# An antibody Fv against a tetratricopeptide repeat protein

Our target is a bacterial tetratricopeptide repeat protein: EDLSPSINLAHAYNAIGGVYDLLEKDSKSFEYYQKALKQFKIYGNLKAQALAYNNLGLLMQRQGNIKDALDFMLQAQEIFESEQEV

Our starting binder, numbered sequentially along each chain: VH: EVKLEESGGGLVQPGGSMKLSCATSGFTFNITGVDWVRQSPEKGLEWVAEIWIFGSLTATYYAESVKGRFTISRDDSKRRVYLQMNTLRAEDTGIYYCTGDSPYGPFMAYWGQGTLVTVSA VL: DVVMTQTPLSLPVSLGNQASISCRSSQSLVYDEGNTVLHWYLQKPGQSPKLLIYKVSNRESGVPDRFSGSGSGTDFTLKISRVEAEDLGVYFCSQPLHDPPTFGSGTKLEIK

Predicted structure:
């Protein structure tokens, strides 16, 4: 059963994803990163979304999936640039 | 210009199957979520299913009323999302919309025109 | 599931008058301090729903400033300061915060 949504839960998901990334448990890392991203998207936190995309990009890079890694990192850059223009 | 376009609806008998398609365009795409929402006079707007697309990876979620019967998927070559509906029941009748997120804003910001699904003997 | 209750279900109004639509959720929609996740949609006749207001009070791009949203916790209000003919349709409140996302039953705005 999922816990109630909260900003602390979203950050916890992201942190857990990071730990699994360090352990090279890619499937679990992805699972928790996407849970964090969903919460950040629902809340509307653009900076947190961009950081989650960057984390996903690094995960893809470690797997050798360079195309996806670049795509995620460019998406993060787009978000950061749009926030500066606003 | 963000655009979503549903297709594949029609008349089907109970127990039958149908596949809906959602064509997406104009997104800054590698993009987060596409949801299916249906509308009927009896239940109003009802969330059905969701797919999150992350490059080559996906995560999917389903309403309890459709879990095990419906499958949401993507087309790798086209920015399309599909909803495969099996074991259809009369209560699945409604207008089915696909929805997309604003890249820098709210969830379910963009809705397609809808496609009618009628499940009737 | 979080139940979204709208009142009234039908709202006849004269052009130029103010309209007010209420939405109540069965659970709090507060995500964190100062952030509440409640959206409003307008479905005009023969069209699909369109996002009108997000996170209680933020107008979507292109939405006139005669539309305003307010509320807190579980009680929310959509107000139209001067109703125009193009505002006719059914208004829905929605919460995507709690799984599953849920919608109100709708309020039909009609011209007297």
């Amino acid at each position: 059963e999922d816990l109630s949504p909260s900003i602390n839960l979203a950050h916890a998901y992201n942190a857990i994803g990071g730990v699994y990334d360090l352990l090279e448990k890619d499937s679990k890392s992805f699972e928790y990163y996407q849970k964090a991203l969903k919460q950040f998207k629902i809340y509307g936190n653009l900076k947190a979304q961009a950081l989650a995309y960057n984390n996903l990009g690094l995960l893809m890079q470690r797997q050798g999936n360079i195309k996806d890694a670049l795509d995620f990192m460019l998406q993060a850059q787009e978000i950061f640039e749009s926030e500066q223009e606003v | 210009e963000v655009k979503l376009e549903e297709s594949g609806g029609g008349l089907v008998q109970p127990g039958g199957s149908m596949k809906l398609s959602c064509a997406t365009s104009g997104f800054t795409f590698n993009i987060t979520g596409v949801d299916w929402v249906r509308q009927s006079p009896e239940k109003g707007l009802e969330w059905v299913a969701e797919i999150w697309i992350f490059g080559s990876l996906t995560a999917t979620y389903y309403a309890e009323s459709v879990k095990g019967r419906f499958t949401i998927s993507r087309d790798d070559s086209k920015r399309r999302v599909y909803l495969q509906m099996n074991t259809l029941r009369a209560e699945d009748t409604g207008i089915y919309y696909c929805t997309g997120d604003s890249p820098y804003g709210p969830f379910m910001a963009y809705w397609g025109q809808g496609t009618l699904v009628t499940v009737s003997a | 599931d979080v139940v979204m209750t709208q009142t009234p279900l039908s709202l006849p109004v004269s052009l130029g008058n103010q309209a007010s639509i209420s939405c109540r959720s069965s659970q709090s929609l507060v995500y964190d301090e100062g952030n509440t996740v409640l959206h409003w949609y307008l479905q005009k006749p023969g069209q699909s729903p369109k996002l009108l207001i997000y996170k209680v009070s933020n107008r979507e791009s292109g939405v006139p400033d005669r539309f305003s949203g307010s509320g807190s916790g579980t009680d929310f209000t959509l107000k139209i300061s001067r109703v125009e003919a193009e505002d006719l349709g059914v208004y829905f409140c929605s919460q995507p915060l709690h799984d599953p996302p849920t919608f109100g039953s709708g309020t039909k705005l009609e011209i007297k």

Every structure and binding effect here is a computed prediction, not an experimental finding.

## The light-chain loops and their heavy-chain neighbours

We begin with light Asp99→Tyr in CDR-L3, where the aspartate forms a salt bridge with target Lys38. The substitution presumably makes the binder inferior to the starting design. The model cannot place the tyrosine with confidence, so we can only infer that giving up the charge pair is costly. We keep the aspartate.

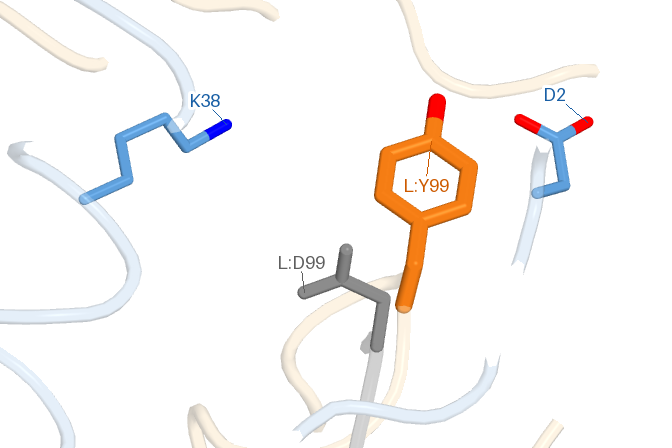
Light Asp99→Tyr near target Asp2 and Lys38, with the old side chain gray, the new one orange and target residues blue. Dashes in these pictures mark polar contacts in a single prediction; the text counts only contacts that most of the models share.

Next we combine heavy Leu57→Glu in CDR-H2, heavy Tyr104→Phe in CDR-H3 and light Leu97→His in CDR-L3. On the target, the leucine at 57 touches Phe30 and Met60, the tyrosine meets Leu46, Ile79 and Ser82, and the leucine at 97 rests on Pro5. What follows is a predicted enhancement of binding, and we carry all three forward.

Heavy Glu57 stays against target Phe30 and hydrogen-bonds to Ser27. Heavy Phe104 lies among target Leu46, Tyr53, Gln75 and Ile79, a largely nonpolar setting that plausibly suits it, while light His97 retains the proline contact. We cannot divide the credit among them.

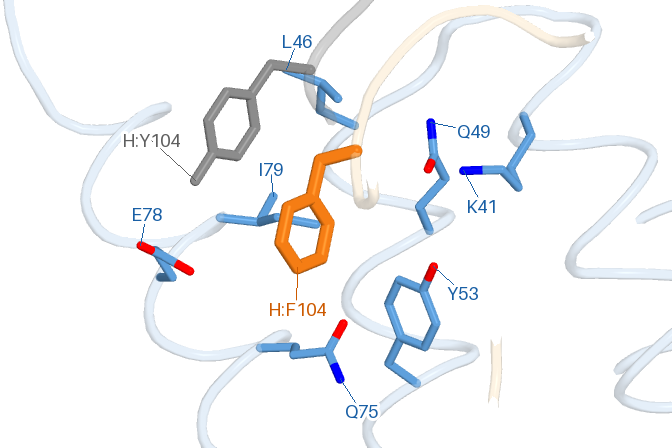
Heavy Tyr104→Phe with target Lys41, Leu46, Gln49, Tyr53, Gln75, Glu78 and Ile79.

Now take light Asp32→Ser in CDR-L1, where the aspartate leans on target Ile7. Against the best design so far, the computed outcome is a gain, so we adopt it. Serine keeps that contact, and neighbouring light Tyr31 gains a backbone-to-backbone hydrogen bond with the same isoleucine. Perhaps a small, neutral residue lets the loop settle against this hydrophobic spot.

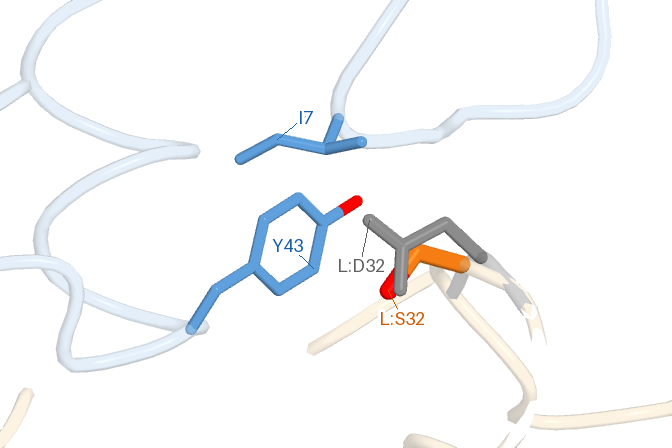
Light Asp32→Ser with target Ile7 and Tyr43.

## CDR-H2 and CDR-H3

This step combines heavy Phe54→Leu, Phe104→Tyr and Phe107→Arg. On the target, the first ring touches Phe30, Tyr53, Leu56, Met60 and Phe72; the second Leu46, Gln49, Tyr53, Gln75 and Ile79; the third Lys38 and Ile42. With these substitutions, the complex is expected to be far less stable, and we discard the set.

The binder shifts on the target. Heavy Leu54 meets target Phe30, Gln34 and Phe72, and heavy Tyr104 hydrogen-bonds to target Glu78. Heavy Arg107 puts a positive charge close to target Lys38. That repulsion is a reasonable suspect, though this step cannot isolate it.

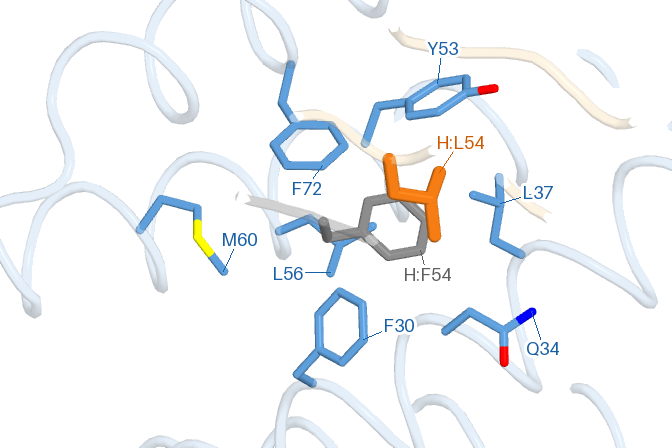
Heavy Phe54→Leu with target Phe30, Gln34, Leu37, Tyr53, Leu56, Met60 and Phe72.

Consider heavy Gly55→Val in CDR-H2, where glycine only grazes target Met60, Asn65 and Asp68. The variant is modelled as a far weaker binder than the best design so far, so glycine stays. No reliable structure emerges to explain why. A branched side chain may not fit, or the loop may need backbone angles that glycine readily allows.

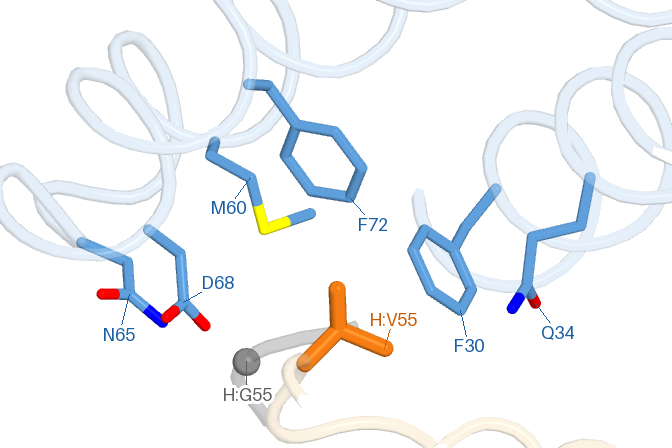
Heavy Gly55→Val with target Phe30, Gln34, Met60, Asn65, Asp68 and Phe72.

In CDR-H3 we try heavy Pro103→Arg. The proline touches target Tyr53, and its backbone hydrogen-bonds to Lys41. This presumably leaves binding on par with the best design so far, and we retain proline. Yet arginine adds a salt bridge to target Asp71, a hydrogen bond to Gln75 and contact with Phe72. The cost of ordering and desolvating a long, charged side chain may cancel those gains.

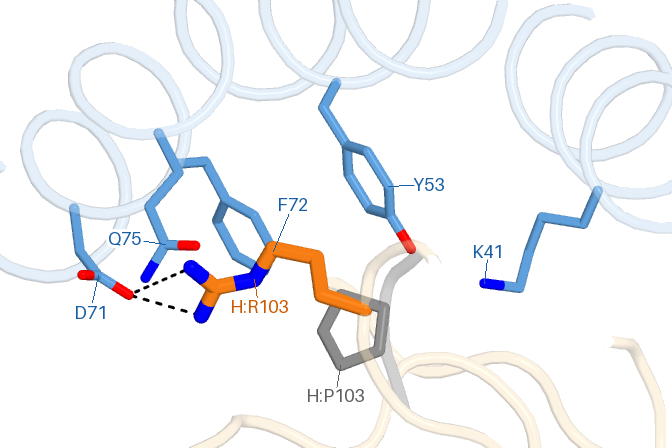
Heavy Pro103→Arg with target Lys41, Tyr53, Asp71, Phe72 and Gln75.

## Around target Tyr43

We turn to light Lys55→His in CDR-L2. The lysine lies along target Tyr43 and hydrogen-bonds to its backbone. The predicted result is impaired binding, so lysine remains. Histidine bonds to the backbone of target Ile42 instead and loses the tyrosine, while some CDR-H2 contacts rearrange. The shorter ring probably cannot match lysine's reach.

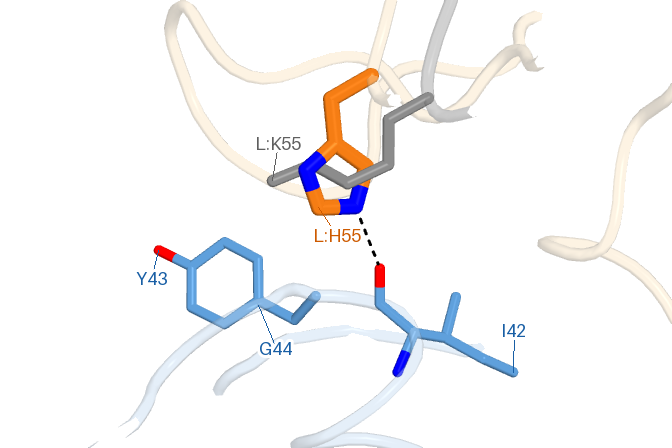
Light Lys55→His with target Ile42, Tyr43 and Gly44.

What about light Tyr31→Met in CDR-L1? This tyrosine pairs backbones with target Ile7, rests against target Tyr43 and hydrogen-bonds to that residue's backbone. The computed outcome, relative to the best design so far, is a large loss, and we reject it. Methionine's placement is uncertain, but it offers neither a ring nor a hydroxyl, and either may matter here.

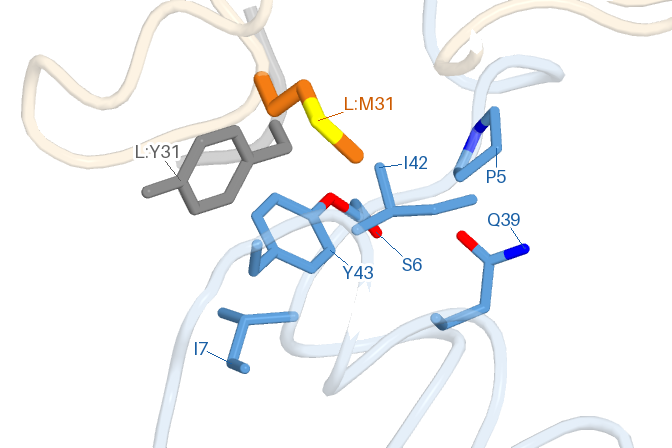
Light Tyr31→Met with target Pro5, Ser6, Ile7, Gln39, Ile42 and Tyr43.

## The nonpolar patches under the heavy chain

Now we take heavy Phe54→Leu alone, replacing the ring that touches target Phe30, Tyr53, Leu56, Met60 and Phe72. With this substitution, the complex is expected to be more stable, and we carry it forward.

Leucine keeps target Phe30 and Phe72 and picks up Gln34. Some contacts elsewhere disappear, but heavy Asn30 hydrogen-bonds to target Asp71, and the heavy Ser56 backbone to target Asp68. The smaller side chain may let these loops seat better. The earlier loss with leucine therefore probably comes from its companion substitutions or their combination.

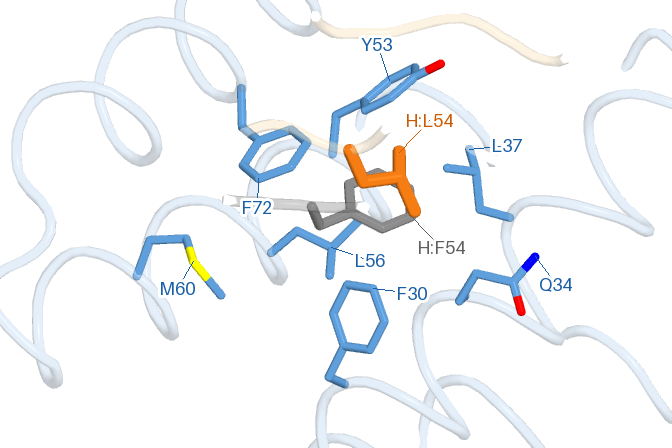
Heavy Phe54→Leu with target Phe30, Gln34, Leu37, Tyr53, Leu56, Met60 and Phe72.

We make the same exchange in CDR-H3, heavy Phe104→Leu, where the ring now contacts target Leu46, Glu78 and Ile79. In modelled binding, the variant is about equal to the best design so far, and we stay with phenylalanine. Leucine covers target Leu46 and Ile79 and reaches Ser82, suggesting that this patch takes a nonpolar side chain with or without a ring.

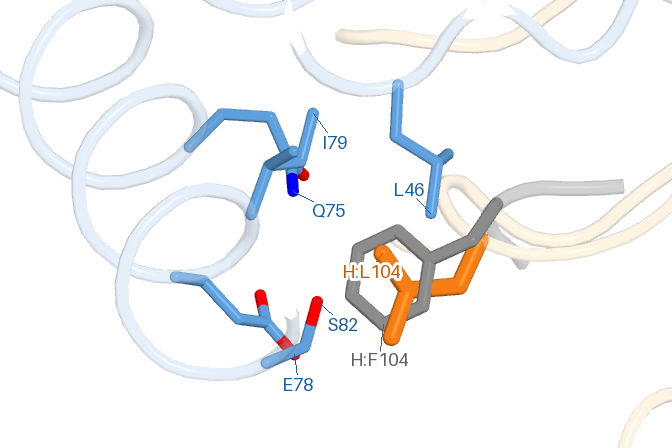
Heavy Phe104→Leu with target Leu46, Gln75, Glu78, Ile79 and Ser82.

## From target Lys38 outward

Light Pro96→Arg replaces a CDR-L3 residue that sits against target Ile42. It presumably makes the binder inferior to the best design so far, so proline stays. Arginine still touches the isoleucine but brings its charge near target Lys38, and light Tyr31 and His97 lose hydrogen bonds to the target backbone. Repulsion, a loosened loop or both could be responsible.

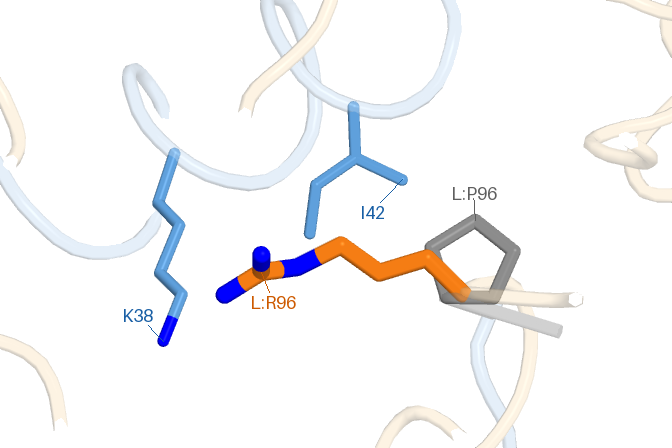
Light Pro96→Arg with target Lys38 and Ile42.

Over in CDR-H1, heavy Ile31→Leu alters a residue touching target Tyr53, Asp71, Phe72 and Gln75. We get no net effect on predicted binding and keep isoleucine. Leucine holds only target Phe72 and Gln75, so similar nonpolar bulk there seems to be enough.

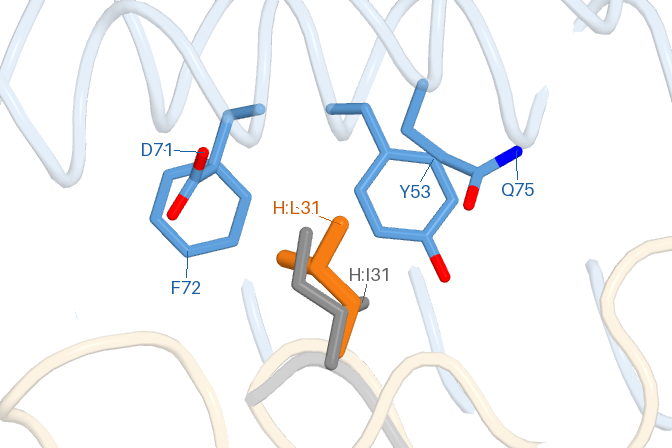
Heavy Ile31→Leu with target Tyr53, Asp71, Phe72 and Gln75.

Heavy Glu50→Gly removes a CDR-H2 side chain that forms a salt bridge with target Lys38. Compared with the best design so far, the computed outcome is a loss, and we keep glutamate. Glycine makes no lasting target contact, and heavy Phe104 slips off target Leu46. As with light Asp99, the likely lesson is that this lysine favors acidic partners.

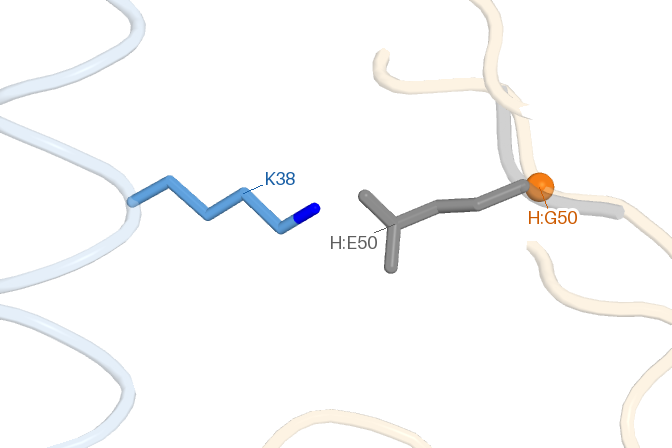
Heavy Glu50→Gly with target Lys38.

Back in CDR-H3, we try heavy Phe107→Pro, where the ring now touches target Lys41 and Ile42. The complex is expected to be more stable, and we adopt the substitution. Proline keeps only the isoleucine, so the contacts do not explain the gain. It may stiffen the loop in a useful shape, without the charge that arginine brings here.

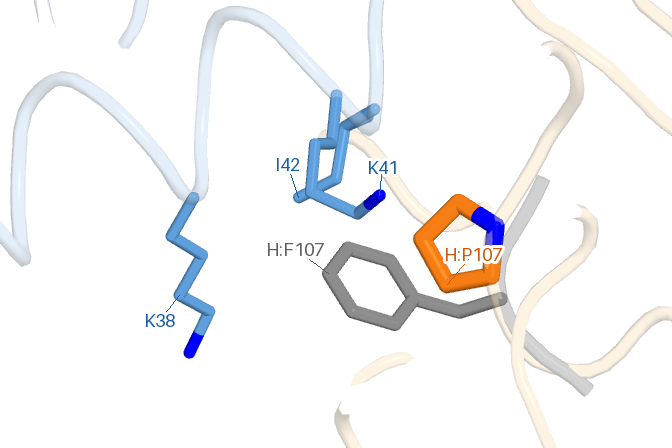
Heavy Phe107→Pro with target Lys38, Lys41 and Ile42.

Now consider light His97→Tyr in CDR-L3. The histidine nestles against target Pro5 and Tyr43, hydrogen-bonding to the latter and to the proline's backbone. This variant is predicted to bind far more weakly than the best design so far, so histidine stays. The new ring touches target Tyr43 and bonds to Ser4, but histidine's hydrogen bonds vanish, as does the backbone pairing of light Tyr31 with target Ile7. The larger ring probably pushes this corner out of register.

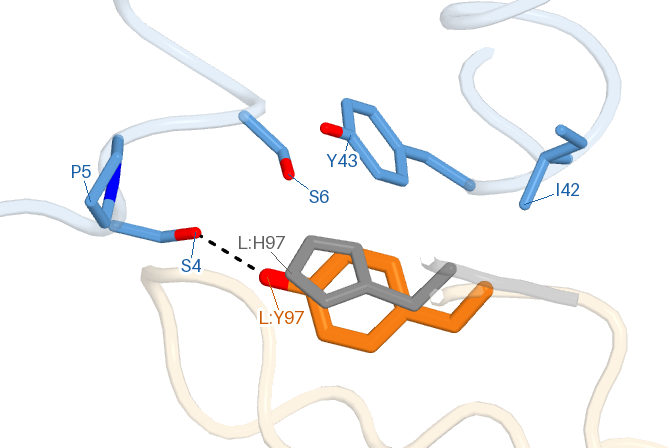
Light His97→Tyr with target Ser4, Pro5, Ser6, Ile42 and Tyr43.

## The complete interface

The best design overall carries heavy Phe54→Leu, Leu57→Glu, Tyr104→Phe and Phe107→Pro, with light Asp32→Ser and Leu97→His. It is predicted to bind far better than the start, through a confidently modelled interface.

Its sequence is: VH: EVKLEESGGGLVQPGGSMKLSCATSGFTFNITGVDWVRQSPEKGLEWVAEIWILGSETATYYAESVKGRFTISRDDSKRRVYLQMNTLRAEDTGIYYCTGDSPFGPPMAYWGQGTLVTVSA VL: DVVMTQTPLSLPVSLGNQASISCRSSQSLVYSEGNTVLHWYLQKPGQSPKLLIYKVSNRESGVPDRFSGSGSGTDFTLKISRVEAEDLGVYFCSQPHHDPPTFGSGTKLEIK

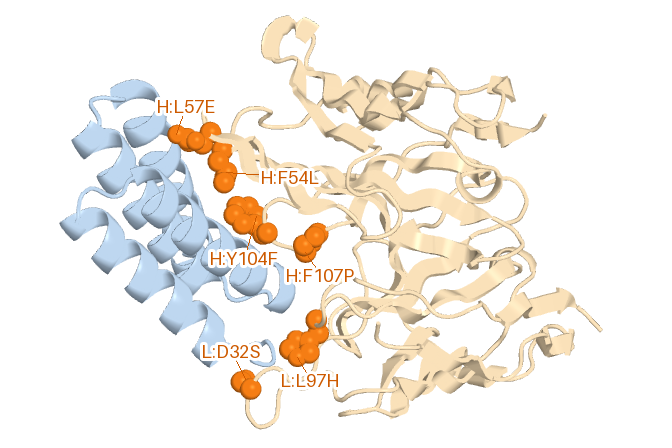
The whole final complex, with the target pale blue, the binder pale orange and side chains that differ from the start as orange spheres.

So what does this target want? Around its Lys38, the predictions favor acidic partners at heavy 50 and light 99. Around its Pro5, Ile7 and Tyr43, they favor hydrogen-bonding side chains of the right size: light Tyr31, Lys55 and His97, supported by a small, neutral Ser32.

On the nonpolar patches, they favor leucine over phenylalanine at heavy 54, against target Phe30 and Phe72. They accept phenylalanine or leucine at heavy 104, and isoleucine or leucine at heavy 31. Beside target Ile42, they favor proline at both heavy 107 and light 96.

They argue against positive charge near target Lys38, valine in place of heavy Gly55, and tyrosine at light 97. Extra contacts alone are no reason to accept a substitution: the predictions favor side chains that fit while preserving the salt bridges to target Lys38 and the light chain's hydrogen bonds to the target backbone.